# Side-chain replacements in a nanobody against a YfcL family protein

The target is a bacterial YfcL family protein.

Target sequence: MLDPLAARGEAIHKALLAMESECAEVDLFPLGYMIPQVELVLENADYAADDVVAEDFDATFEEWMHHAFAQDSMSVDDRERIGELWTEVRKRAQTTVGA

Starting nanobody, numbered sequentially rather than by an antibody scheme: EVQLVESGGGVVQPGRSLRLSCAASGFFLLLRSMHWVRQAPGKGLEWIGNILNPRRIKYNPSLKSLVTISRDDSTNTLYLQMNSLRAEDTAIYYCARGKKGSSPTSLDIGAFDYWGKGTLVTVSS

The predicted pose of the binder on its target:
Amino acid sequence: MLDPLAARGEAIHKALLAMESECAEVDLFPLGYMIPQVELVLENADYAADDVVAEDFDATFEEWMHHAFAQDSMSVDDRERIGELWTEVRKRAQTTVGA
Amino acid sequence: EVQLVESGGGVVQPGRSLRLSCAASGFFLLLRSMHWVRQAPGKGLEWIGNILNPRRIKYNPSLKSLVTISRDDSTNTLYLQMNSLRAEDTAIYYCARGKKGSSPTSLDIGAFDYWGKGTLVTVSS
């Protein structure tokens, strides 16, 4: 894997899009909030690819989301639901469909 | 507008410690690989180390026992702690922002897209 951080972020992005396409109406906002934030981190995070591991994406995204929640005065209920979905998508993105 | 402003340099006696600061504006440190680099009089650039996140900090092996890099995301400030200073540590110290795909150990000035103005540390008896 030439860039494991970016590859992890792309797997997360793909999983979020799949969850959004299948979700109940109540999850449209939490997923619609997270998806652009993943795109922003992938576009703006900058590092040497041989200096990172895949889980550095998760660490960076979590720090970014903490910032974004504060910037947007995110409600407790929305932070909790986003956190639940974040836990689920991390699990989905760990699953590799191999051979 | 991206700015990097180093501070904390000055004249110090051998054996003492010094902490340098780099205040960043125009971007978030938490999204970038940040580096400390120094240049002694008449010498080339020497990479000191970098930080991507608190669990991803790397150092020049020759300096590892003397320096510590840290970051405060709430103030968007990068730090360099230097201990047991020696005369050969006299240099201008720069913070620099890494470019995507650049090696953190590169001595090529093109590996960094923004530099501070530097802060001079003089270690003298």

Every structure and outcome here is a computed prediction, and none comes from an experiment.

## 1. Binder positions 28, 31 and 55

Give a verdict on isoleucine in place of Phe28, asparagine in place of Leu31 and tryptophan in place of Arg55: tighter, looser or the same binding?

Much looser, by prediction, so the starting design remains the current lead. In it, Phe28 rests against the target's Trp64 and His67, and Arg55 grazes target Ala59. Leu31 lies against target Val41 and Trp64 and shares a backbone hydrogen bond with target Asp46. The mutant has no reliable pose. Putting polar asparagine on a hydrophobic patch is a plausible cause, but any of the replacements could be responsible.

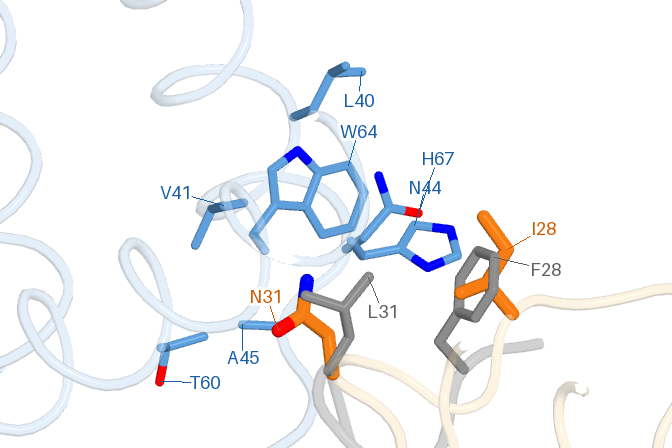
Asparagine replaces binder Leu31 and isoleucine replaces Phe28 near target Val41, Trp64 and His67, with old side chains gray, new ones orange and target residues blue. The close-ups each come from a single predicted structure, whose polar contacts are dashed; some don't hold up in repeat predictions, and the text doesn't count them.

## 2. Binder positions 28, 33 and 104

Is a mutant with leucine in place of Phe28, threonine in place of Ser33 and leucine in place of Pro104 a gain or a loss?

Seemingly neither: predicted binding is similar, and the current lead stands. Leu28 still meets target Trp64 and His67. Thr33 keeps the backbone hydrogen bond to target Asp46 but loses contact with Tyr47, and Leu104 gives up proline's contacts with target Ala48 and Asp51. Binder Arg55 settles against target Ala59 and forms a salt bridge with Glu62, perhaps offsetting those losses.

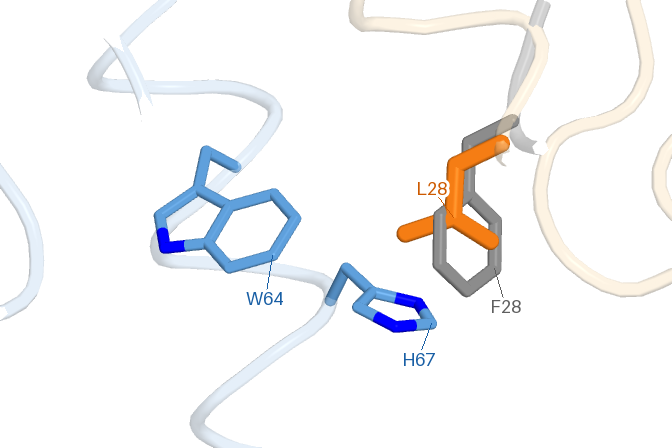
Leucine replaces binder Phe28 beside target Trp64 and His67.

## 3. Binder position 104

Does histidine in place of Pro104 improve affinity?

No, predicted affinity is steady, and proline stays. The proline sits in CDR3 against target Ala48 and Asp51, whereas histidine leans on target Tyr47. This looks like an even trade of contacts.

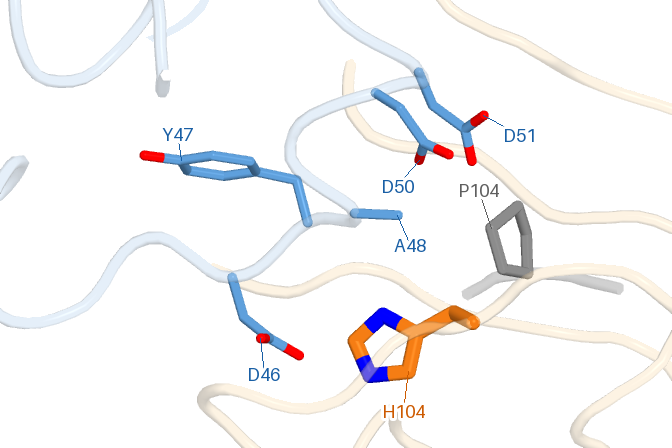
Histidine replaces binder Pro104 near target Tyr47, Ala48 and Asp51.

## 4. Binder position 30

With histidine in place of Leu30, is binding tighter, looser or the same?

Looser in the prediction, so leucine stays. Leu30, in CDR1, presses against target Glu63 and Trp64, while the mutant cannot be placed with confidence. A polar imidazole ring probably suits the tryptophan surface less well than an aliphatic side chain does.

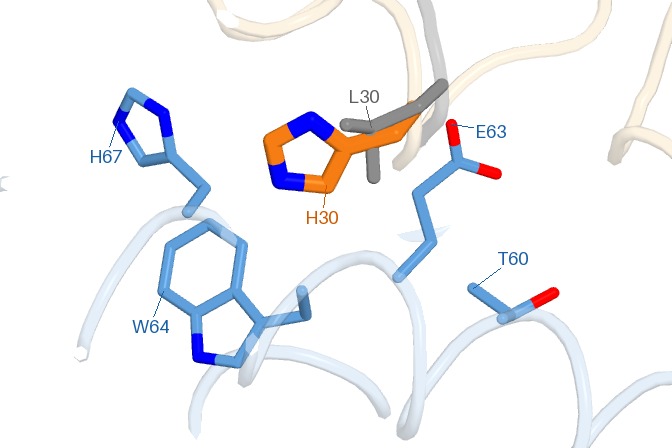
Histidine replaces binder Leu30 near target Glu63, Trp64 and His67.

## 5. Binder position 107

Would you call isoleucine in place of Leu107 a gain or a loss?

It is predicted to be a wash and is not kept. Neither side chain at this CDR3 position makes lasting contact with the target. Elsewhere, binder Arg55 gains a salt bridge to target Glu62 and binder Lys58 loses its packing against target Asp51, with no evident net effect.

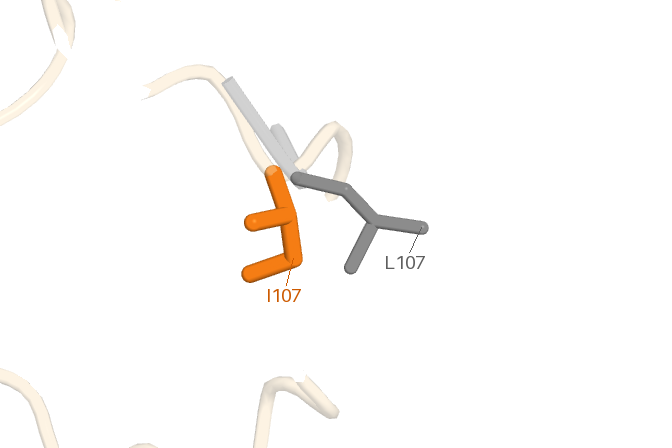
Isoleucine replaces binder Leu107, with the old binder laid onto the new pose and no target residue close enough to draw.

## 6. Binder positions 30, 31 and 101

Does affinity improve with tyrosine in place of Leu30, threonine in place of Leu31 and histidine in place of Gly101?

No, predicted affinity drops, and the current lead is unchanged. Both leucines lie against target Trp64, and Gly101 pairs its backbone with that of target Tyr47. No dependable pose emerges for the mutant. It may lose hydrophobic fit in CDR1 or crowd the backbone pairing in CDR3, but these effects cannot be separated.

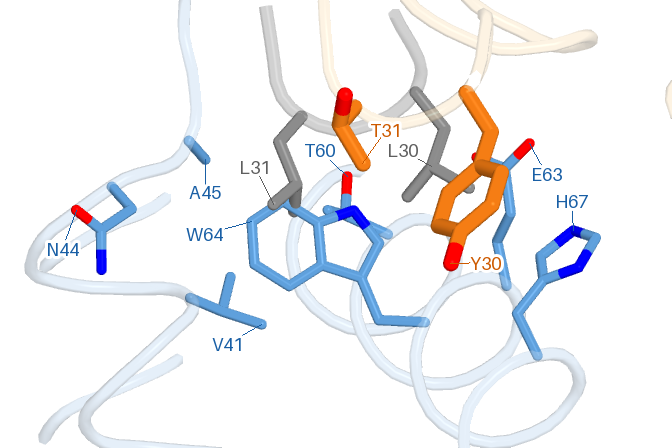
Threonine replaces binder Leu31 and tyrosine replaces Leu30 near target Val41, Glu63 and Trp64.

## 7. Binder position 104

Give a verdict on isoleucine in place of Pro104: tighter, looser or the same?

About the same, as computed, so proline remains. Isoleucine keeps the contact with target Asp51 and loses Ala48. Hydrogen bonds appear from binder Asn50 to target Asp51 and from binder Ser103 to target Asp50. They may add little because surface polar groups already bond well to water.

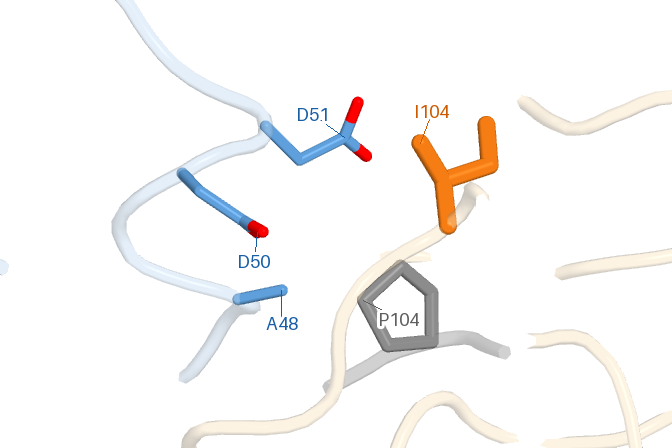
Isoleucine replaces binder Pro104 near target Ala48, Asp50 and Asp51.

## 8. Binder position 56

Is methionine in place of Arg56 a gain or a loss for binding?

It is a predicted loss, and arginine stays. This CDR2 arginine lies against target Asp56 and forms a salt bridge with it. With methionine, the binder's placement becomes uncertain. Methionine is also long and flexible but is uncharged, which suggests that the charge matters on this acidic surface.

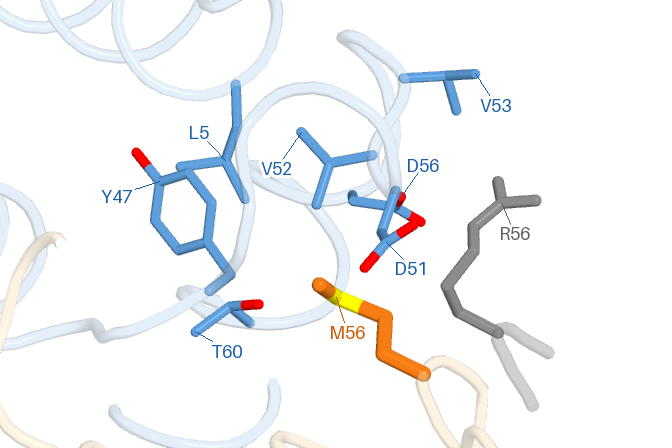
Methionine replaces binder Arg56 near target Val52, Val53 and Asp56.

## 9. Binder position 102

Does valine in place of Ser102 raise affinity?

No, modelled affinity holds level, and the current lead stands. Serine only brushes target Tyr47 and Ala48, and valine only brushes Ala48. The added hydrophobic surface apparently finds little to cover.

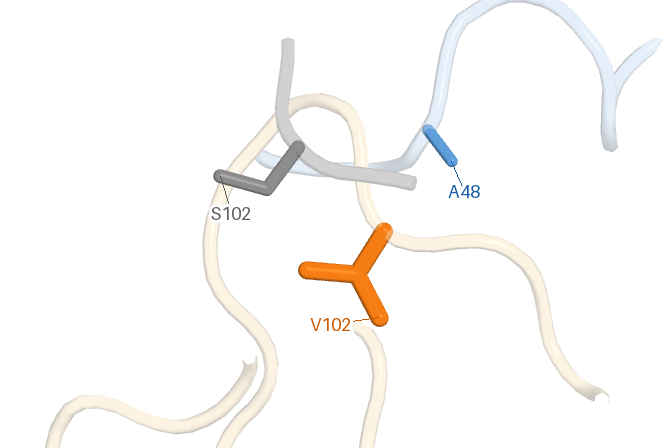
Valine replaces binder Ser102 near target Ala48.

## 10. Binder position 28

Does tyrosine in place of Phe28 leave binding tighter, looser or the same?

Much the same by prediction, so phenylalanine is retained. Either ring rests against target Trp64 and His67. The ring seems to do the work, with no evident benefit from the hydroxyl.

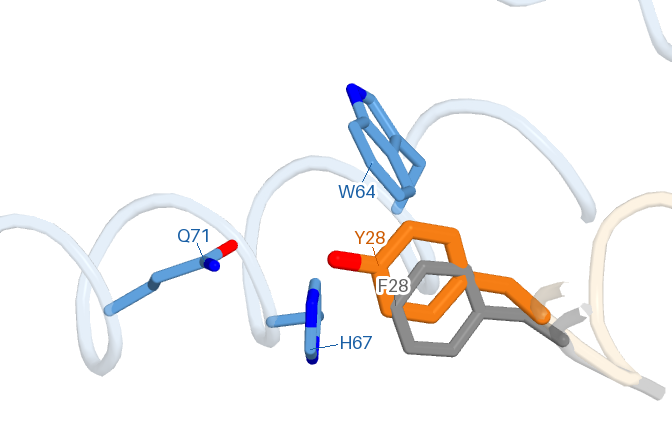
Tyrosine replaces binder Phe28 near target Trp64, His67 and Gln71.

## 11. Binder position 103

In your view, is glutamine in place of Ser103 a gain or a loss?

Seemingly neither, as modelled, and it is not carried forward. Serine skims target Ala48, while the longer glutamine reaches target Asp50 with a hydrogen bond. Restraining a flexible side chain and displacing water may cost about what that bond returns.

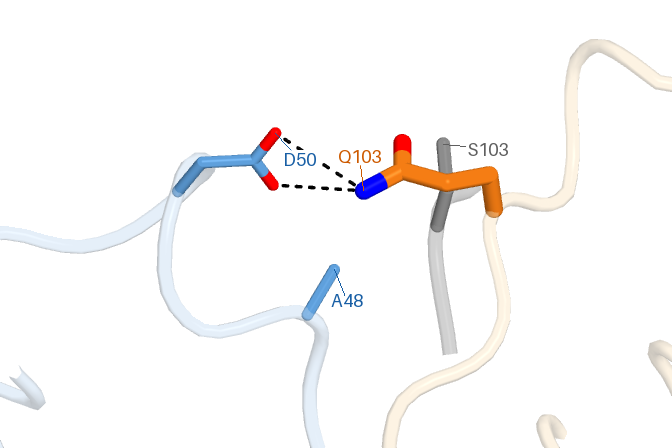
Glutamine replaces binder Ser103 near target Ala48 and Asp50.

## 12. Binder position 52

Does isoleucine in place of Leu52 improve affinity?

Yes, predicted affinity improves, and this mutant becomes the current lead. Leucine, in CDR2, contacts target Tyr47, Val52 and Asp56. Isoleucine keeps Tyr47 and Val52 and exchanges Asp56 for Asp51. Branching nearer the backbone may fit this partly hydrophobic patch better.

Other contacts shift too. Binder Leu30 gains a backbone hydrogen bond to target Tyr47, binder Ser33 loses its backbone bond with target Asp46, and binder Lys58 no longer packs against target Asp51.

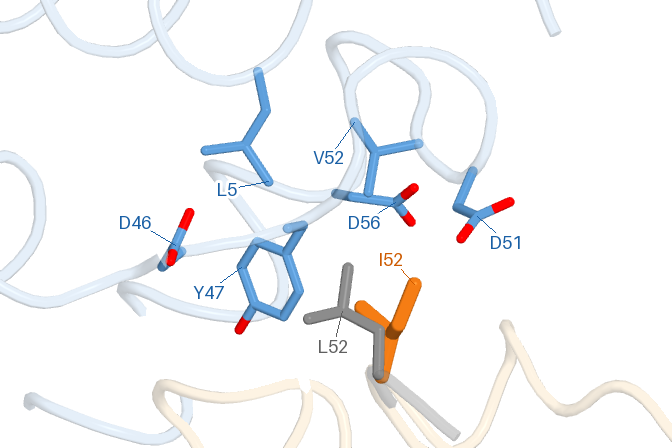
Isoleucine replaces binder Leu52 among target Tyr47, Asp51, Val52 and Asp56.

## 13. Binder position 32

Give a verdict on lysine in place of Arg32: tighter, looser or the same?

Much tighter, by prediction, and Lys32 joins Ile52 in the current lead. Like arginine, this CDR1 lysine lies against target Asp46 and forms a salt bridge with it, but it also hydrogen-bonds to the backbone of target Asn44. Binder Ser33 regains its backbone bond with target Asp46, while backbone bonds from binder Leu30 to target Tyr47 and binder Lys100 to target Asp46 disappear. Lysine's compact charged tip probably fits here better than arginine's broad one.

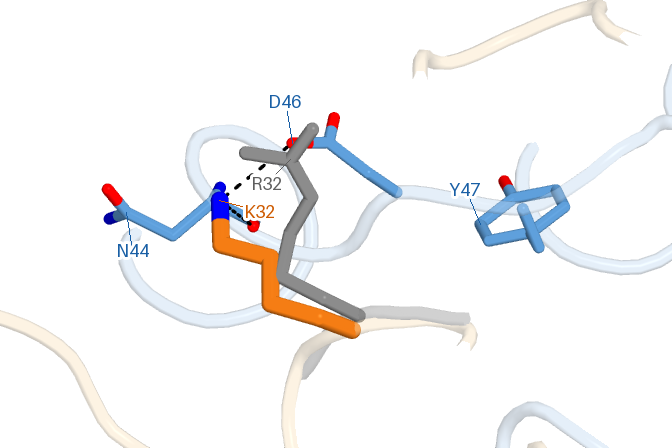
Lysine replaces binder Arg32 near target Asn44, Asp46 and Tyr47.

## 14. Binder position 30

Is isoleucine in place of Leu30 a gain or a loss?

The prediction is a wash, so the current lead stands. Isoleucine keeps target Glu63 and Trp64 and adds His67. Binder Asp73 also meets target His67, hydrogen-bonding to it and escaping the like charge of target Glu63. However, binder Leu31 loses target Val41 and Asn44, which may cancel the gains.

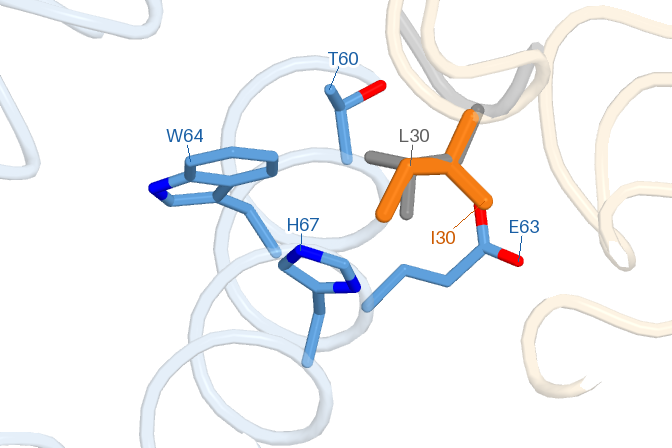
Isoleucine replaces binder Leu30 near target Glu63, Trp64 and His67.

## 15. Binder position 100

Can you tell whether arginine in place of Lys100 improves affinity?

It does not: computed affinity drops, and lysine stays. Both side chains lie against target Asp46, and arginine adds a backbone hydrogen bond to it and a salt bridge with target Asp3. These contacts look favorable and do not explain the loss.

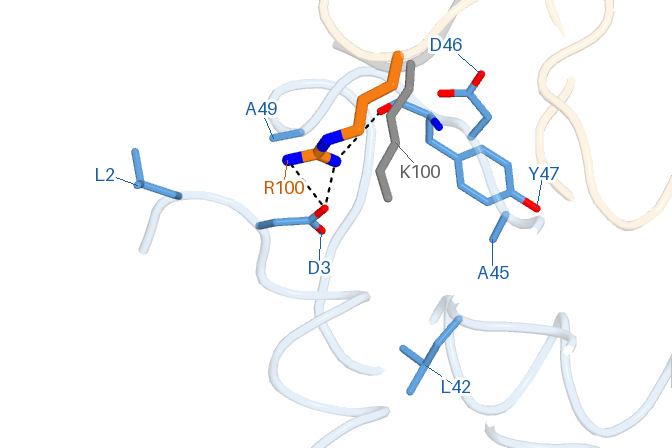
Arginine replaces binder Lys100 near target Asp3 and Asp46.

## 16. Binder position 28

With threonine in place of Phe28, is binding tighter, looser or the same?

Looser, as modelled, so phenylalanine remains. Its ring lies against target Trp64 and His67, which threonine hardly reaches. New contacts from binder Leu30 and Asp73 to target His67, and from binder Arg55 to target Ala59, do not compensate. Nor does parting binder Asp73 from target Glu63. The position seems to need a larger, mostly nonpolar side chain.

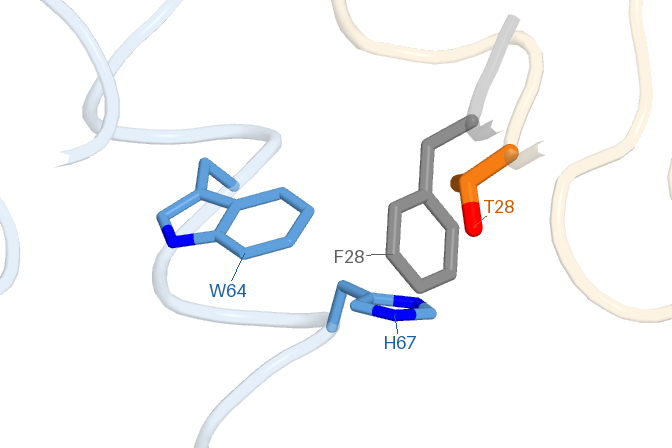
Threonine replaces binder Phe28 near target Trp64 and His67.

## 17. Binder positions 30, 54 and 102

Is a mutant with isoleucine in place of Leu30, serine in place of Pro54 and valine in place of Ser102 a gain or a loss?

It is a predicted gain, and all three replacements enter the current lead. Ile30 adds target His67 to its contacts with Glu63 and Trp64. Where Pro54 simply rests against target Glu63, serine hydrogen-bonds to it through both backbone and side chain. Val102, like the serine before it, only grazes target Ala48.

Ile30 and Val102 are each neutral alone, the latter on an earlier lead, so Ser54 is a plausible contributor. It is never tested alone, however, and the gain belongs to the combination.

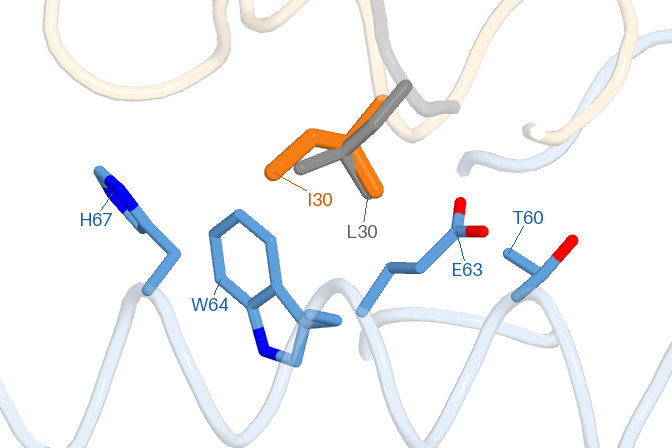
Isoleucine replaces binder Leu30 near target Thr60, Glu63, Trp64 and His67.

## What the target wants from a binder

The best design overall is mutant 17, which carries Ile30, Lys32, Ile52, Ser54 and Val102. It is predicted to bind far better than the starting nanobody, and its interface is modelled with confidence.

Final sequence: EVQLVESGGGVVQPGRSLRLSCAASGFFLILKSMHWVRQAPGKGLEWIGNIINSRRIKYNPSLKSLVTISRDDSTNTLYLQMNSLRAEDTAIYYCARGKKGVSPTSLDIGAFDYWGKGTLVTVSS

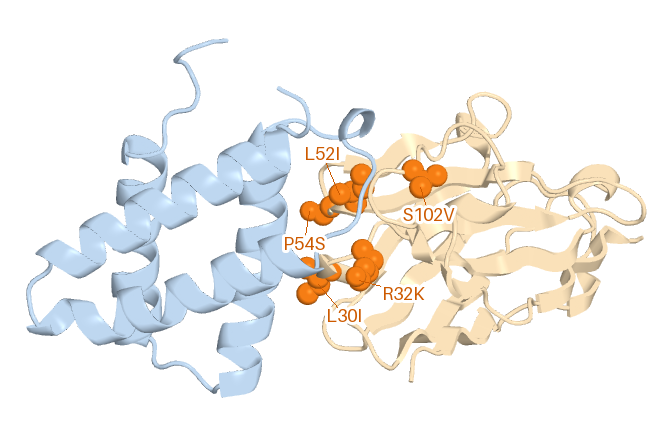
The final complex has the target in pale blue and the binder in pale orange, with side chains that differ from the start as orange spheres.

The predictions favor hydrophobic cover for the target's helical surface around Trp64. Binder position 28 suits phenylalanine or tyrosine, with leucine tolerated in combination. Position 30 suits leucine or isoleucine, and Leu31 extends the cover to target Val41. Against target Tyr47 and Val52, isoleucine is preferred to leucine at binder position 52.

They also favor positive charges and hydrogen-bond donors facing the target's acidic residues. The clearest cases are binder Lys32 at target Asp46 and Asn44, and binder Arg56 at target Asp56. Binder Arg55, Lys58 and Arg71 pair with target Glu62, Asp51 and Glu63 respectively, and binder Asn53 and Ser54 bond to target Asp56 and Glu63, though none of these is tested alone. The backbones of binder Ser33 and Gly101 hold the target loop at Asp46 and Tyr47.

The predictions disfavor threonine at binder position 28, histidine at 30, methionine at 56 and arginine at 100. Polar replacements for Leu31 are suspect, though seen only in combination. Single replacements at binder positions 102, 103, 104 and 107 make little difference, so the predictions favor attention to side-chain shape and charge in CDR1 and CDR2.